Researcher: The target is a DUF7884 domain-containing protein from Bacteria candidate phyla: MGISAQRAVPILRRLFGHLPSGVAFRLWDGAPVTLGAGAPACTVVLHRPETFSRLVRDPSPLNFAEAYVEGDIDIEGDLFAAMRLANSIEDLRVSFVDRVRILLALVRG

The starting binder is a nanobody, numbered sequentially rather than by an antibody scheme: DVQLQASGGGSVQAGGSLRLSCVASQNISDIQSLGWYRQVPGSQRERVALILSDIPFYAGSVEGRFTISRDNAKNSIYLQMNNLKPEDSAVYYCRAQSRGDYWGQGTQVTVSS

Backbone model:
């Protein structure tokens, strides 16, 4: 059994909450999450908690793009905006404390 | 079915360059996902580069050194590899994904120190 959608929200906020552009997520329980400063150009649909865990454990633009190609996520709205956002993921600063928090959240899932 | 023919591999010294080509049997202009993967014997095939919606993505180990591109007029996908290292030695496979998942036969790249 994977991480609950409710526990995934704080992780998403940590990773994407500081971005100047808006992004929306729809989690595997149907819950919407809107992050960032602006109106979201796209919604990233996460179908399964296992996909979320994989992407947050090793966040990279390539891993995100491949998840879309494999059908593990869907993009609603502006696909180009979503891919440009994915390419900015390498600017994320994942501190030691954040990595520990993420690993603990994945284990509790 | 899409048939993919990979070529351009060979042996080079470290620091050298190679350009891999992959020619498709069908028009690729409507294929959203095109990529290059590599495999060292005994290891899993690893992702090197991907074009999705005309946006390129790279593995961290090759970023800044490799460039993926497509030429729809020639039904071709390319991988320009610069500043090659011995760690880049592998069989390189091109991939096209649409309704099906299609792989080229591979082309060997060998980088000597």
């Amino acid at each position: 059994m994977g991480i609950s959608a409710q526990r995934a929200v704080p992780i998403l906020r940590r990773l994407f909450g500081h971005l100047p552009s808006g992004v929306a997520f729809r989690l595997w329980d149907g819950a919407p999450v809107t992050l960032g400063a602006g109106a979201p150009a796209c919604t990233v649909v996460l179908h399964r908690p296992e996909t979320f865990s994989r992407l947050v454990r090793d966040p990279s633009p390539l891993n995100f793009a491949e998840a879309y190609v494999e059908g593990d996520i869907d993009i609603e709205g502006d696909l180009f905006a979503a891919m440009r956002l994915a390419n900015s993921i390498e600017d994320l600063r994942v501190s030691f404390v954040d990595r520990v928090r993420i690993l603990l959240a994945l284990v509790r899932g | 079915d899409v048939q993919l023919q990979a070529s351009g591999g060979g042996s080079v010294q470290a620091g050298g360059s190679l350009r891999l080509s992959c020619v498709a049997s069908q028009n690729i202009s409507d294929i959203q996902s095109l990529g290059w993967y590599r495999q060292v014997p005994g290891s899993q095939r690893e992702r090197v580069a991907l074009i999705l919606s005309d946006i390129p993505f790279y593995a961290g180990s090759v970023e800044g050194r490799f460039t993926i591109s497509r030429d729809n007029a020639k039904n071709s996908i390319y991988l320009q590899m610069n500043n090659l290292k011995p760690e880049d030695s592998a069989v390189y496979y091109c991939r096209a994904q649409s309704r099906g998942d299609y792989w080229g036969q591979g082309t060997q790249v060998t980088v000597s120190s």

Where is the site?

Modeller: On a mostly helical surface spanning target residues Pro61 to Glu70 and Leu79 to Glu90. Every structure and binding effect here is a computed estimate, not a measurement.

Researcher: The starting design has no reliable pose, so binder Tyr58 in CDR2 has no assignable contacts. Which way does Y58F shift affinity?

Modeller: Neither way, by prediction. Removing the hydroxyl leaves the pose unresolved, and the starting sequence remains the working design.

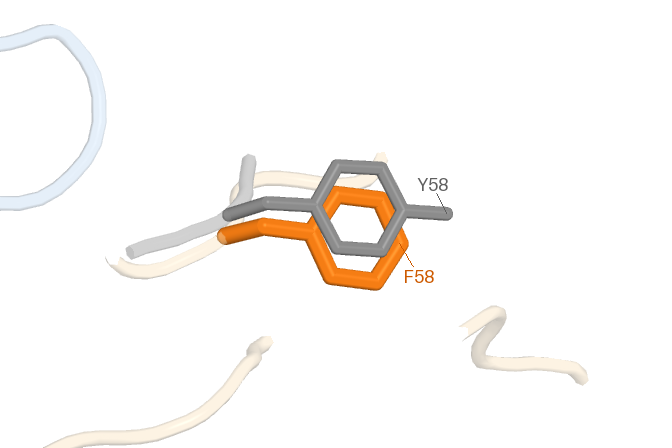
Y58F, with the old side chain gray and the new one orange; target residues, blue in close-ups, are too distant to appear here. The close-ups each come from a single predicted structure, whose polar contacts are dashed; the text follows the consensus of the predictions, so the two can differ.

Researcher: Binder Ile55 in CDR2 also lacks defined partners. Does I55L bind more or less avidly?

Modeller: About equally, as modelled. The isomer settles no pose and is not kept.

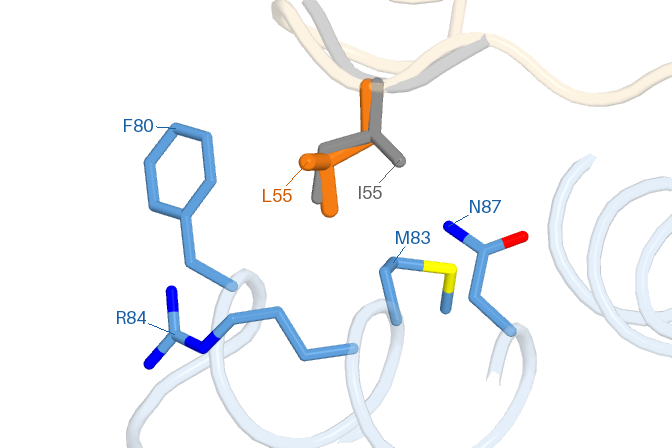
I55L beside target Phe80, Met83, Arg84 and Asn87.

Researcher: How would L50I, at another unplaced CDR2 residue, change the interaction?

Modeller: It is predicted to change little. There are still no dependable contacts to interpret, and the binder keeps Leu50.

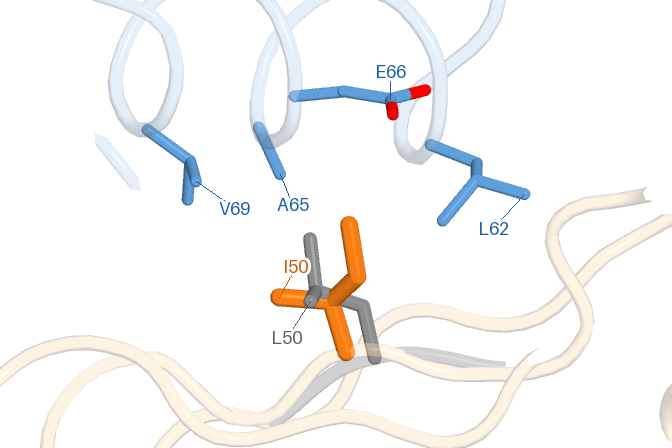
L50I beside target Leu62, Ala65, Glu66 and Val69.

Researcher: Binder Gln32 in CDR1 has no established contacts either. Is Q32L an improvement?

Modeller: Yes, a predicted improvement. A pose emerges with the new leucine against target Leu79, suggesting that this greasy spot suits a hydrocarbon better than a polar amide. Q32L enters the working design.

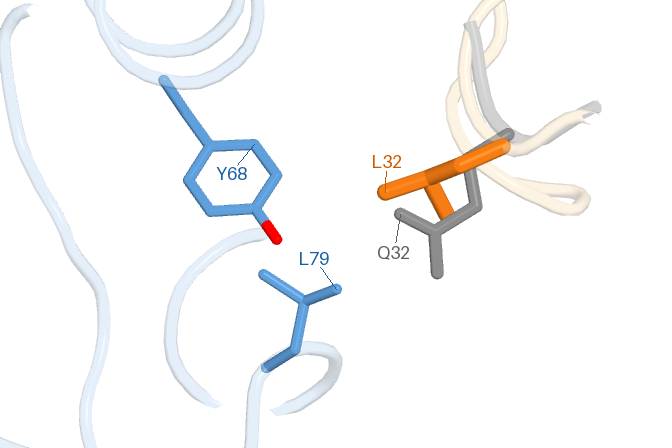
Q32L beside target Tyr68 and Leu79.

Researcher: In that pose, binder Phe57 in CDR2 nestles among target Pro61, Leu62, Ala65, Met83 and Asn87. Could F57T boost binding?

Modeller: No, predicted binding falls sharply and the pose becomes uncertain. The ring bridges both helical stretches, which small, polar threonine probably cannot do.

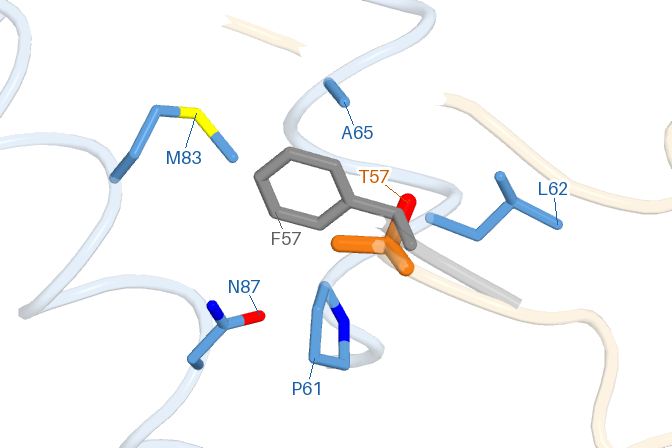
F57T among target Pro61, Leu62, Ala65, Met83 and Asn87.

Researcher: Binder Ser33 in CDR1 rests on target Val69. True or false: S33K would outperform the working design.

Modeller: False, it is expected to underperform, with no clear placement. A long, charged side chain may fit poorly against that valine.

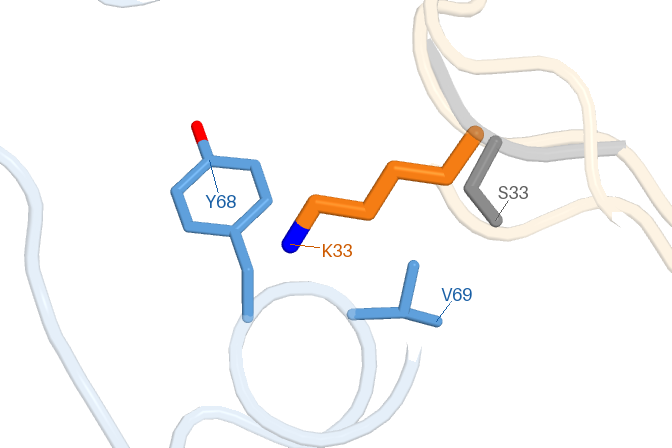
S33K beside target Tyr68 and Val69.

Researcher: Which way does affinity move if S33W replaces that same serine?

Modeller: Downward, in the prediction, again without a dependable pose. Lysine and tryptophan differ chemically but are both large, so space is probably limited. The serine stays.

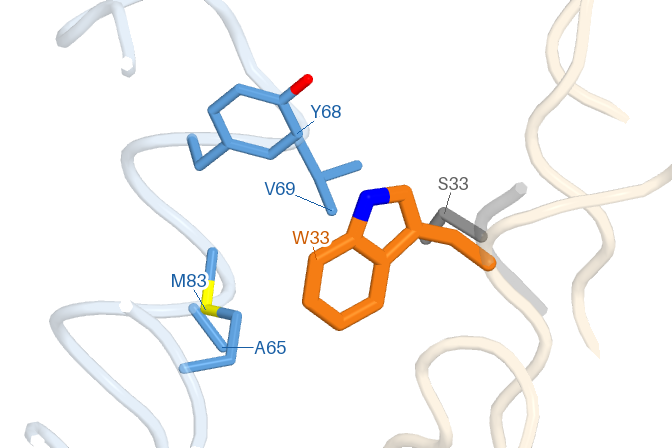
S33W beside target Ala65, Tyr68, Val69 and Met83.

Researcher: Binder Ala59 in CDR2 just grazes target Leu62. Is A59V more or less avid?

Modeller: Its computed binding is about equal. Valine also only brushes that leucine, apparently burying little extra surface, while binder Leu50 loses contact with target Glu66. The edit is not kept.

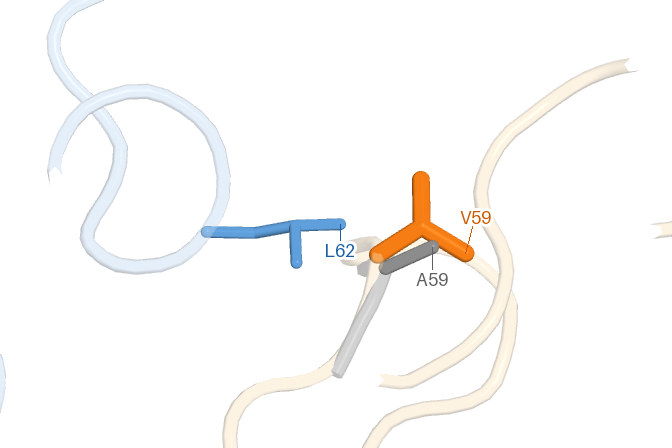
A59V beside target Leu62.

Researcher: Binder Ile55 lies against target Phe80 and Met83. In CDR3, Gln97 touches target Val69 and hydrogen-bonds to its backbone, while binder Ser98 has no steady partner. How would I55Y+Q97K+S98G change the interaction?

Modeller: Its predicted strength stays level, so none is adopted. The tyrosine meets target Met83 and Arg84, the lysine meets target Val69 and Glu70 without the hydrogen bond, and the glycine stays unengaged. Binder Leu52 also reaches target Tyr68. Gains and losses may cancel.

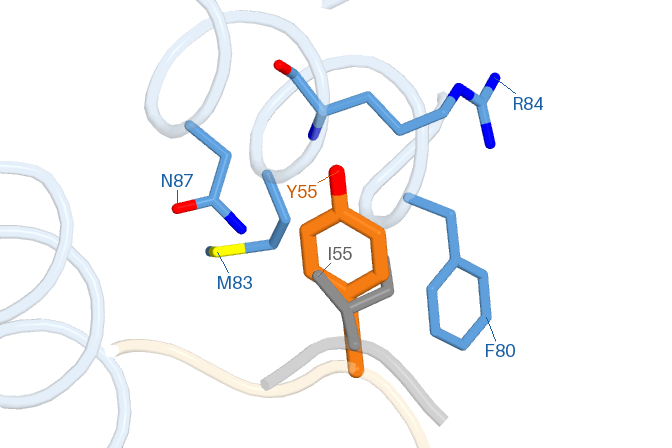
I55Y beside target Phe80, Met83, Arg84 and Asn87.

Researcher: With binder Ile55 still on target Phe80 and Met83, does I55S improve binding?

Modeller: No, a large regression is predicted, and no pose holds. Serine is probably too small and polar to cover those hydrophobic side chains.

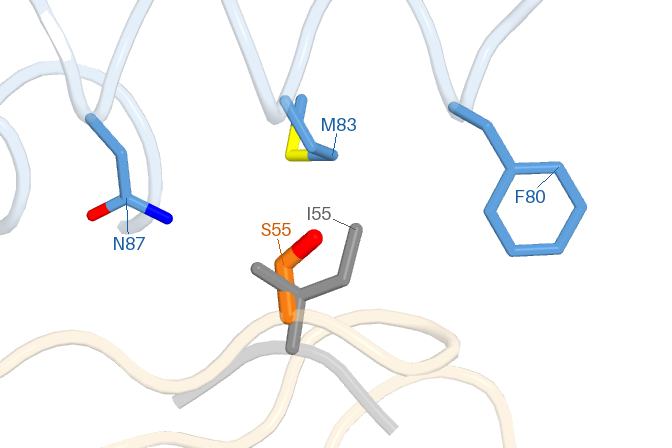
I55S beside target Phe80, Met83 and Asn87.

Researcher: Could F57L boost binding, replacing the ring between target Leu62 and Met83?

Modeller: No, modelled binding drops steeply and the placement is lost. Hydrophobicity alone seems insufficient without phenylalanine's size and flat shape.

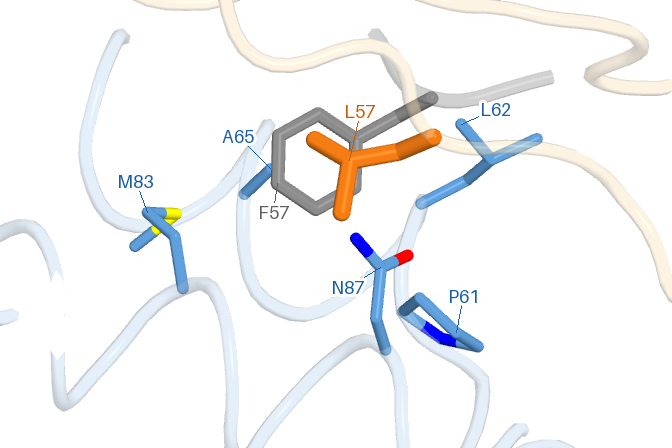
F57L among target Pro61, Leu62, Ala65, Met83 and Asn87.

Researcher: Binder Ile55 covers target Phe80 and Met83, binder Tyr58 skims target Leu62, and binder Gln97 bonds to target Val69. True or false: I55V+Y58M+Q97H would beat the working design.

Modeller: False, it is predicted to bind less well, with no trustworthy pose. Reduced packing from valine or loss of the glutamine's hydrogen bond could contribute, but the edits cannot be separated.

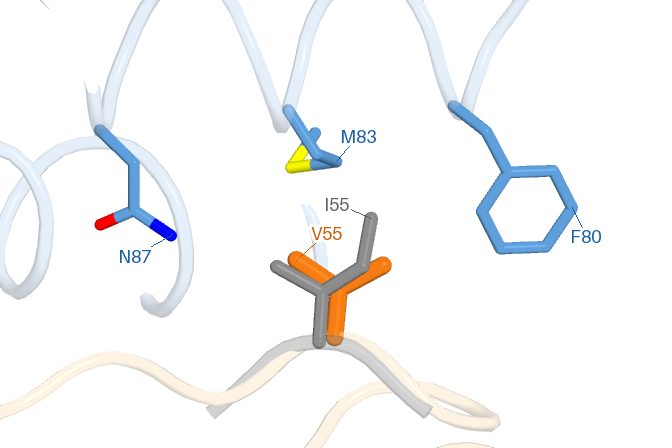
I55V beside target Phe80, Met83 and Asn87.

Researcher: In CDR2, Leu52 touches target Met83 and Ser53 touches target Phe80, while binder Gln97 retains its backbone bond. Which way does L52V+S53A+Q97K shift affinity?

Modeller: Strongly upward, by prediction, and all three join the working design. The valine contacts target Tyr68 and Met83, the alanine contacts target Leu79 and Phe80, and the lysine preserves both packing and the backbone bond at target Val69. Binder Phe57 gains target Ala86, although binder Tyr37 loses its hydrogen bond to target Glu66. Compact nonpolar residues may seat CDR2 more snugly, but no single edit can take the credit.

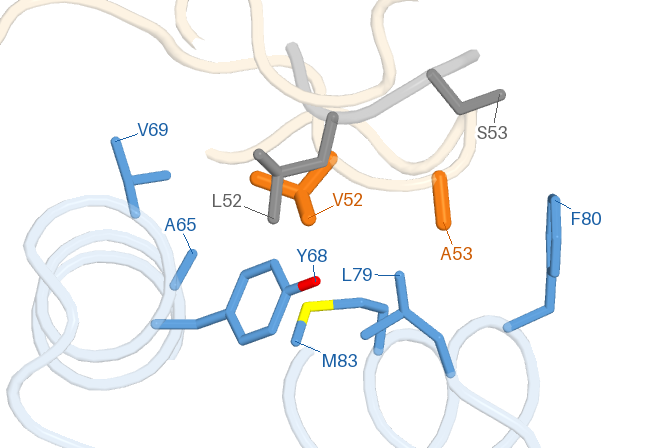
L52V+S53A beside target Ala65, Tyr68, Val69, Leu79, Phe80 and Met83.

Researcher: Binder Ser98 still has no lasting contact. Does S98G alone bind more or less avidly?

Modeller: About equally, as computed. Glycine finds no partner either, which likely explains the indifference. Serine stays.

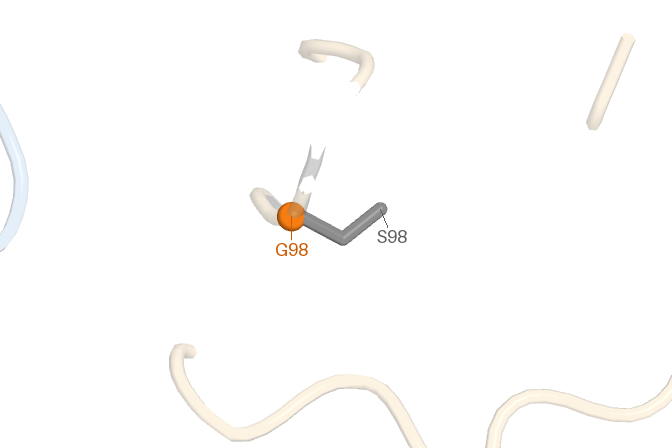
S98G, with no target residue near enough to draw.

Researcher: In CDR2, Leu50 lies on target Leu62, Ala65 and Glu66, Asp54 on target Phe80, and Ala59 at the edge of target Leu62. How would L50M+D54M+A59P change the interaction?

Modeller: It is expected to weaken greatly. Binder Met50 trades target Glu66 for Val69, binder Met54 stays on target Phe80, and the proline presses on target Leu62. Binder Phe57 loses target Ala86, hinting at a shifted loop, though the contacts hardly explain so large a drop.

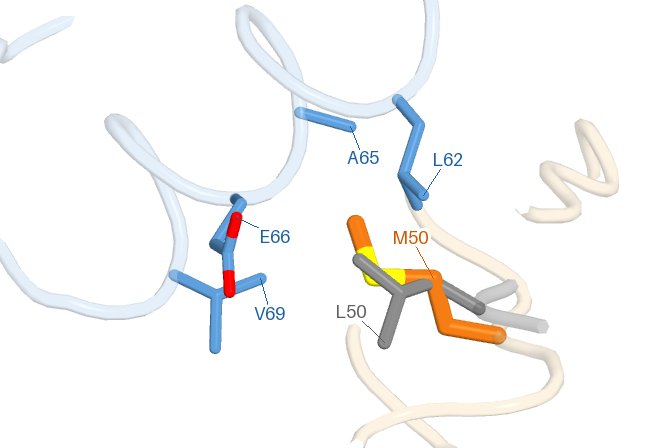
L50M beside target Leu62, Ala65, Glu66 and Val69.

Researcher: The working design's Phe57 contacts target Pro61, Leu62, Ala65, Met83, Ala86 and Asn87. Is F57W an improvement?

Modeller: No, a severe predicted regression, leaving no settled pose. The larger ring probably overfills a pocket that threonine and leucine underfill.

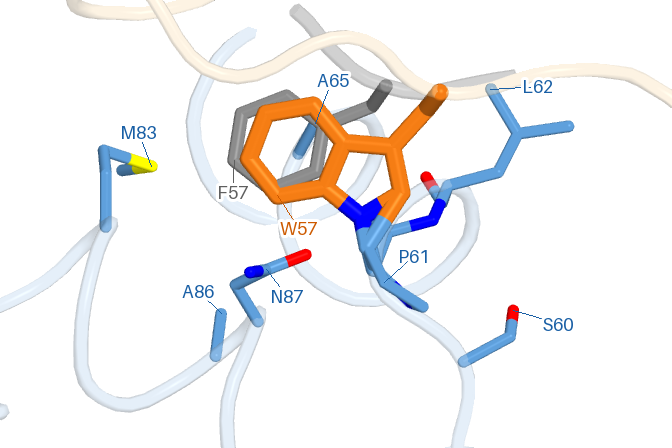
F57W among target Ser60, Pro61, Leu62, Ala65, Met83, Ala86 and Asn87.

Researcher: Binder Ile55 now sits against target Met83, Arg84 and Asn87. Could I55Y alone boost binding?

Modeller: Yes, predicted binding rises, and the working design takes it. Tyrosine keeps those partners, binder Ala53 gains target Met83, and the backbone of binder Pro56 hydrogen-bonds to target Asn87. A broad ring with a polar tip plausibly suits this partly polar edge. Its earlier tie came with different neighbours and companion edits, so context seems to matter.

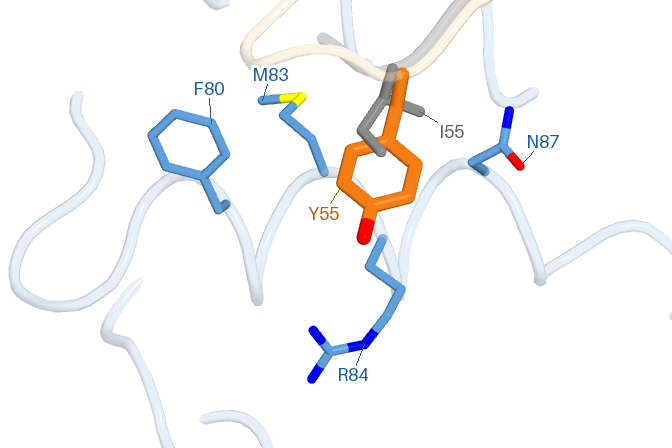
I55Y beside target Phe80, Met83, Arg84 and Asn87.

Researcher: Binder Pro56 in CDR2 makes that backbone bond to target Asn87. True or false: P56T would outperform the working design.

Modeller: False, it is predicted to fall far short. The bond disappears, and threonine scarcely reaches the asparagine. Proline's rigidity probably holds the backbone in position.

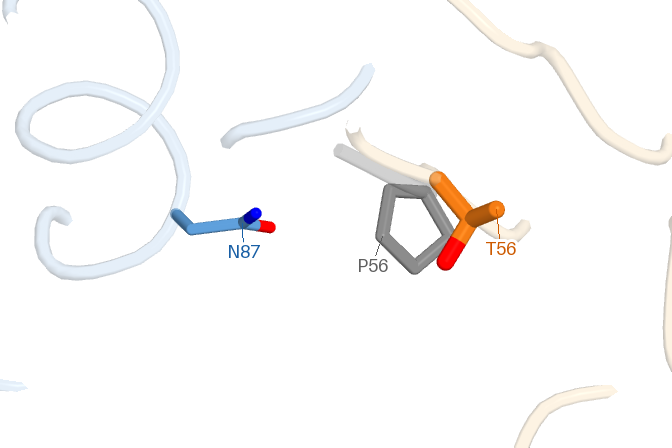
P56T beside target Asn87.

Researcher: Binder Ala53 contacts target Leu79, Phe80 and Met83; binder Tyr55 contacts target Met83, Arg84 and Asn87; binder Ala59 grazes target Leu62. Which way does A53V+Y55N+A59G shift affinity?

Modeller: Steeply downward, as modelled. The valine retains only target Leu79, the asparagine only target Met83, and the glycine remains marginal. Binder Leu50 loses target Ala65, and binder Lys97 loses its hydrogen bond. Crowding at position 53 or removal of the ring may unseat the loop, though neither is isolated.

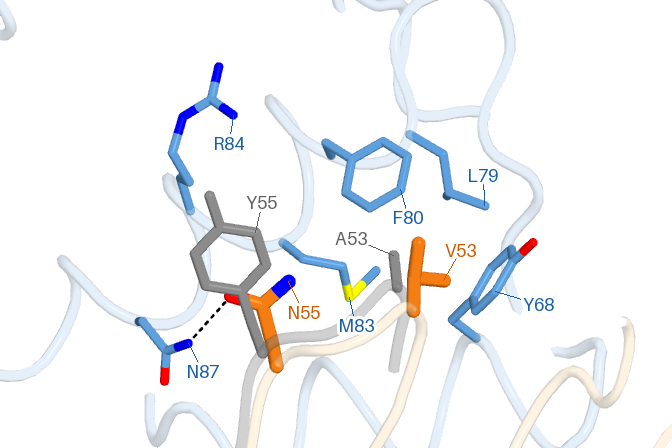
A53V+Y55N beside target Tyr68, Leu79, Phe80, Met83, Arg84 and Asn87.

Researcher: Which design is best overall?

Modeller: Q32L+L52V+S53A+I55Y+Q97K, predicted to bind far better than the start, with moderate confidence in its interface: DVQLQASGGGSVQAGGSLRLSCVASQNISDILSLGWYRQVPGSQRERVALIVADYPFYAGSVEGRFTISRDNAKNSIYLQMNNLKPEDSAVYYCRAKSRGDYWGQGTQVTVSS

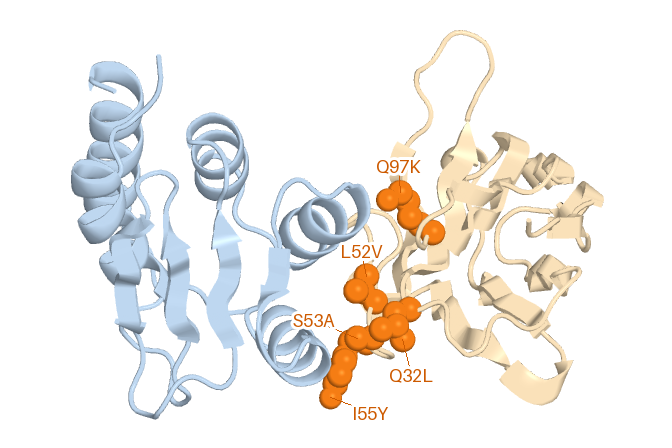
The final complex, with the target pale blue, the binder pale orange and side chains changed from the start as orange spheres.

Researcher: What does this target want from a binder?

Modeller: The predictions favor a closely fitted, largely hydrophobic CDR2. Binder Phe57 sits between the helical stretches, Pro56 presents its backbone to target Asn87, and binder Tyr55 covers target Met83, Arg84 and Asn87. Binder Leu32 and the compact Val52 and Ala53 cover the target's Tyr68, Leu79, Phe80 and Met83 patch, although that pair is supported only together with Q97K.

Around this core, binder Lys97 bonds to the backbone of target Val69. Binder Arg47 and Arg95 form salt bridges with target Glu66 and Glu70 respectively, while binder Glu63 lies near the like-charged target Glu90; no edit tests these charge pairs.

On the binder, the predictions argue against resizing Phe57, replacing Pro56, putting bulk at position 33 or leaving a small polar residue at 55. Single edits at the peripheral positions 58, 59 and 98 show little effect.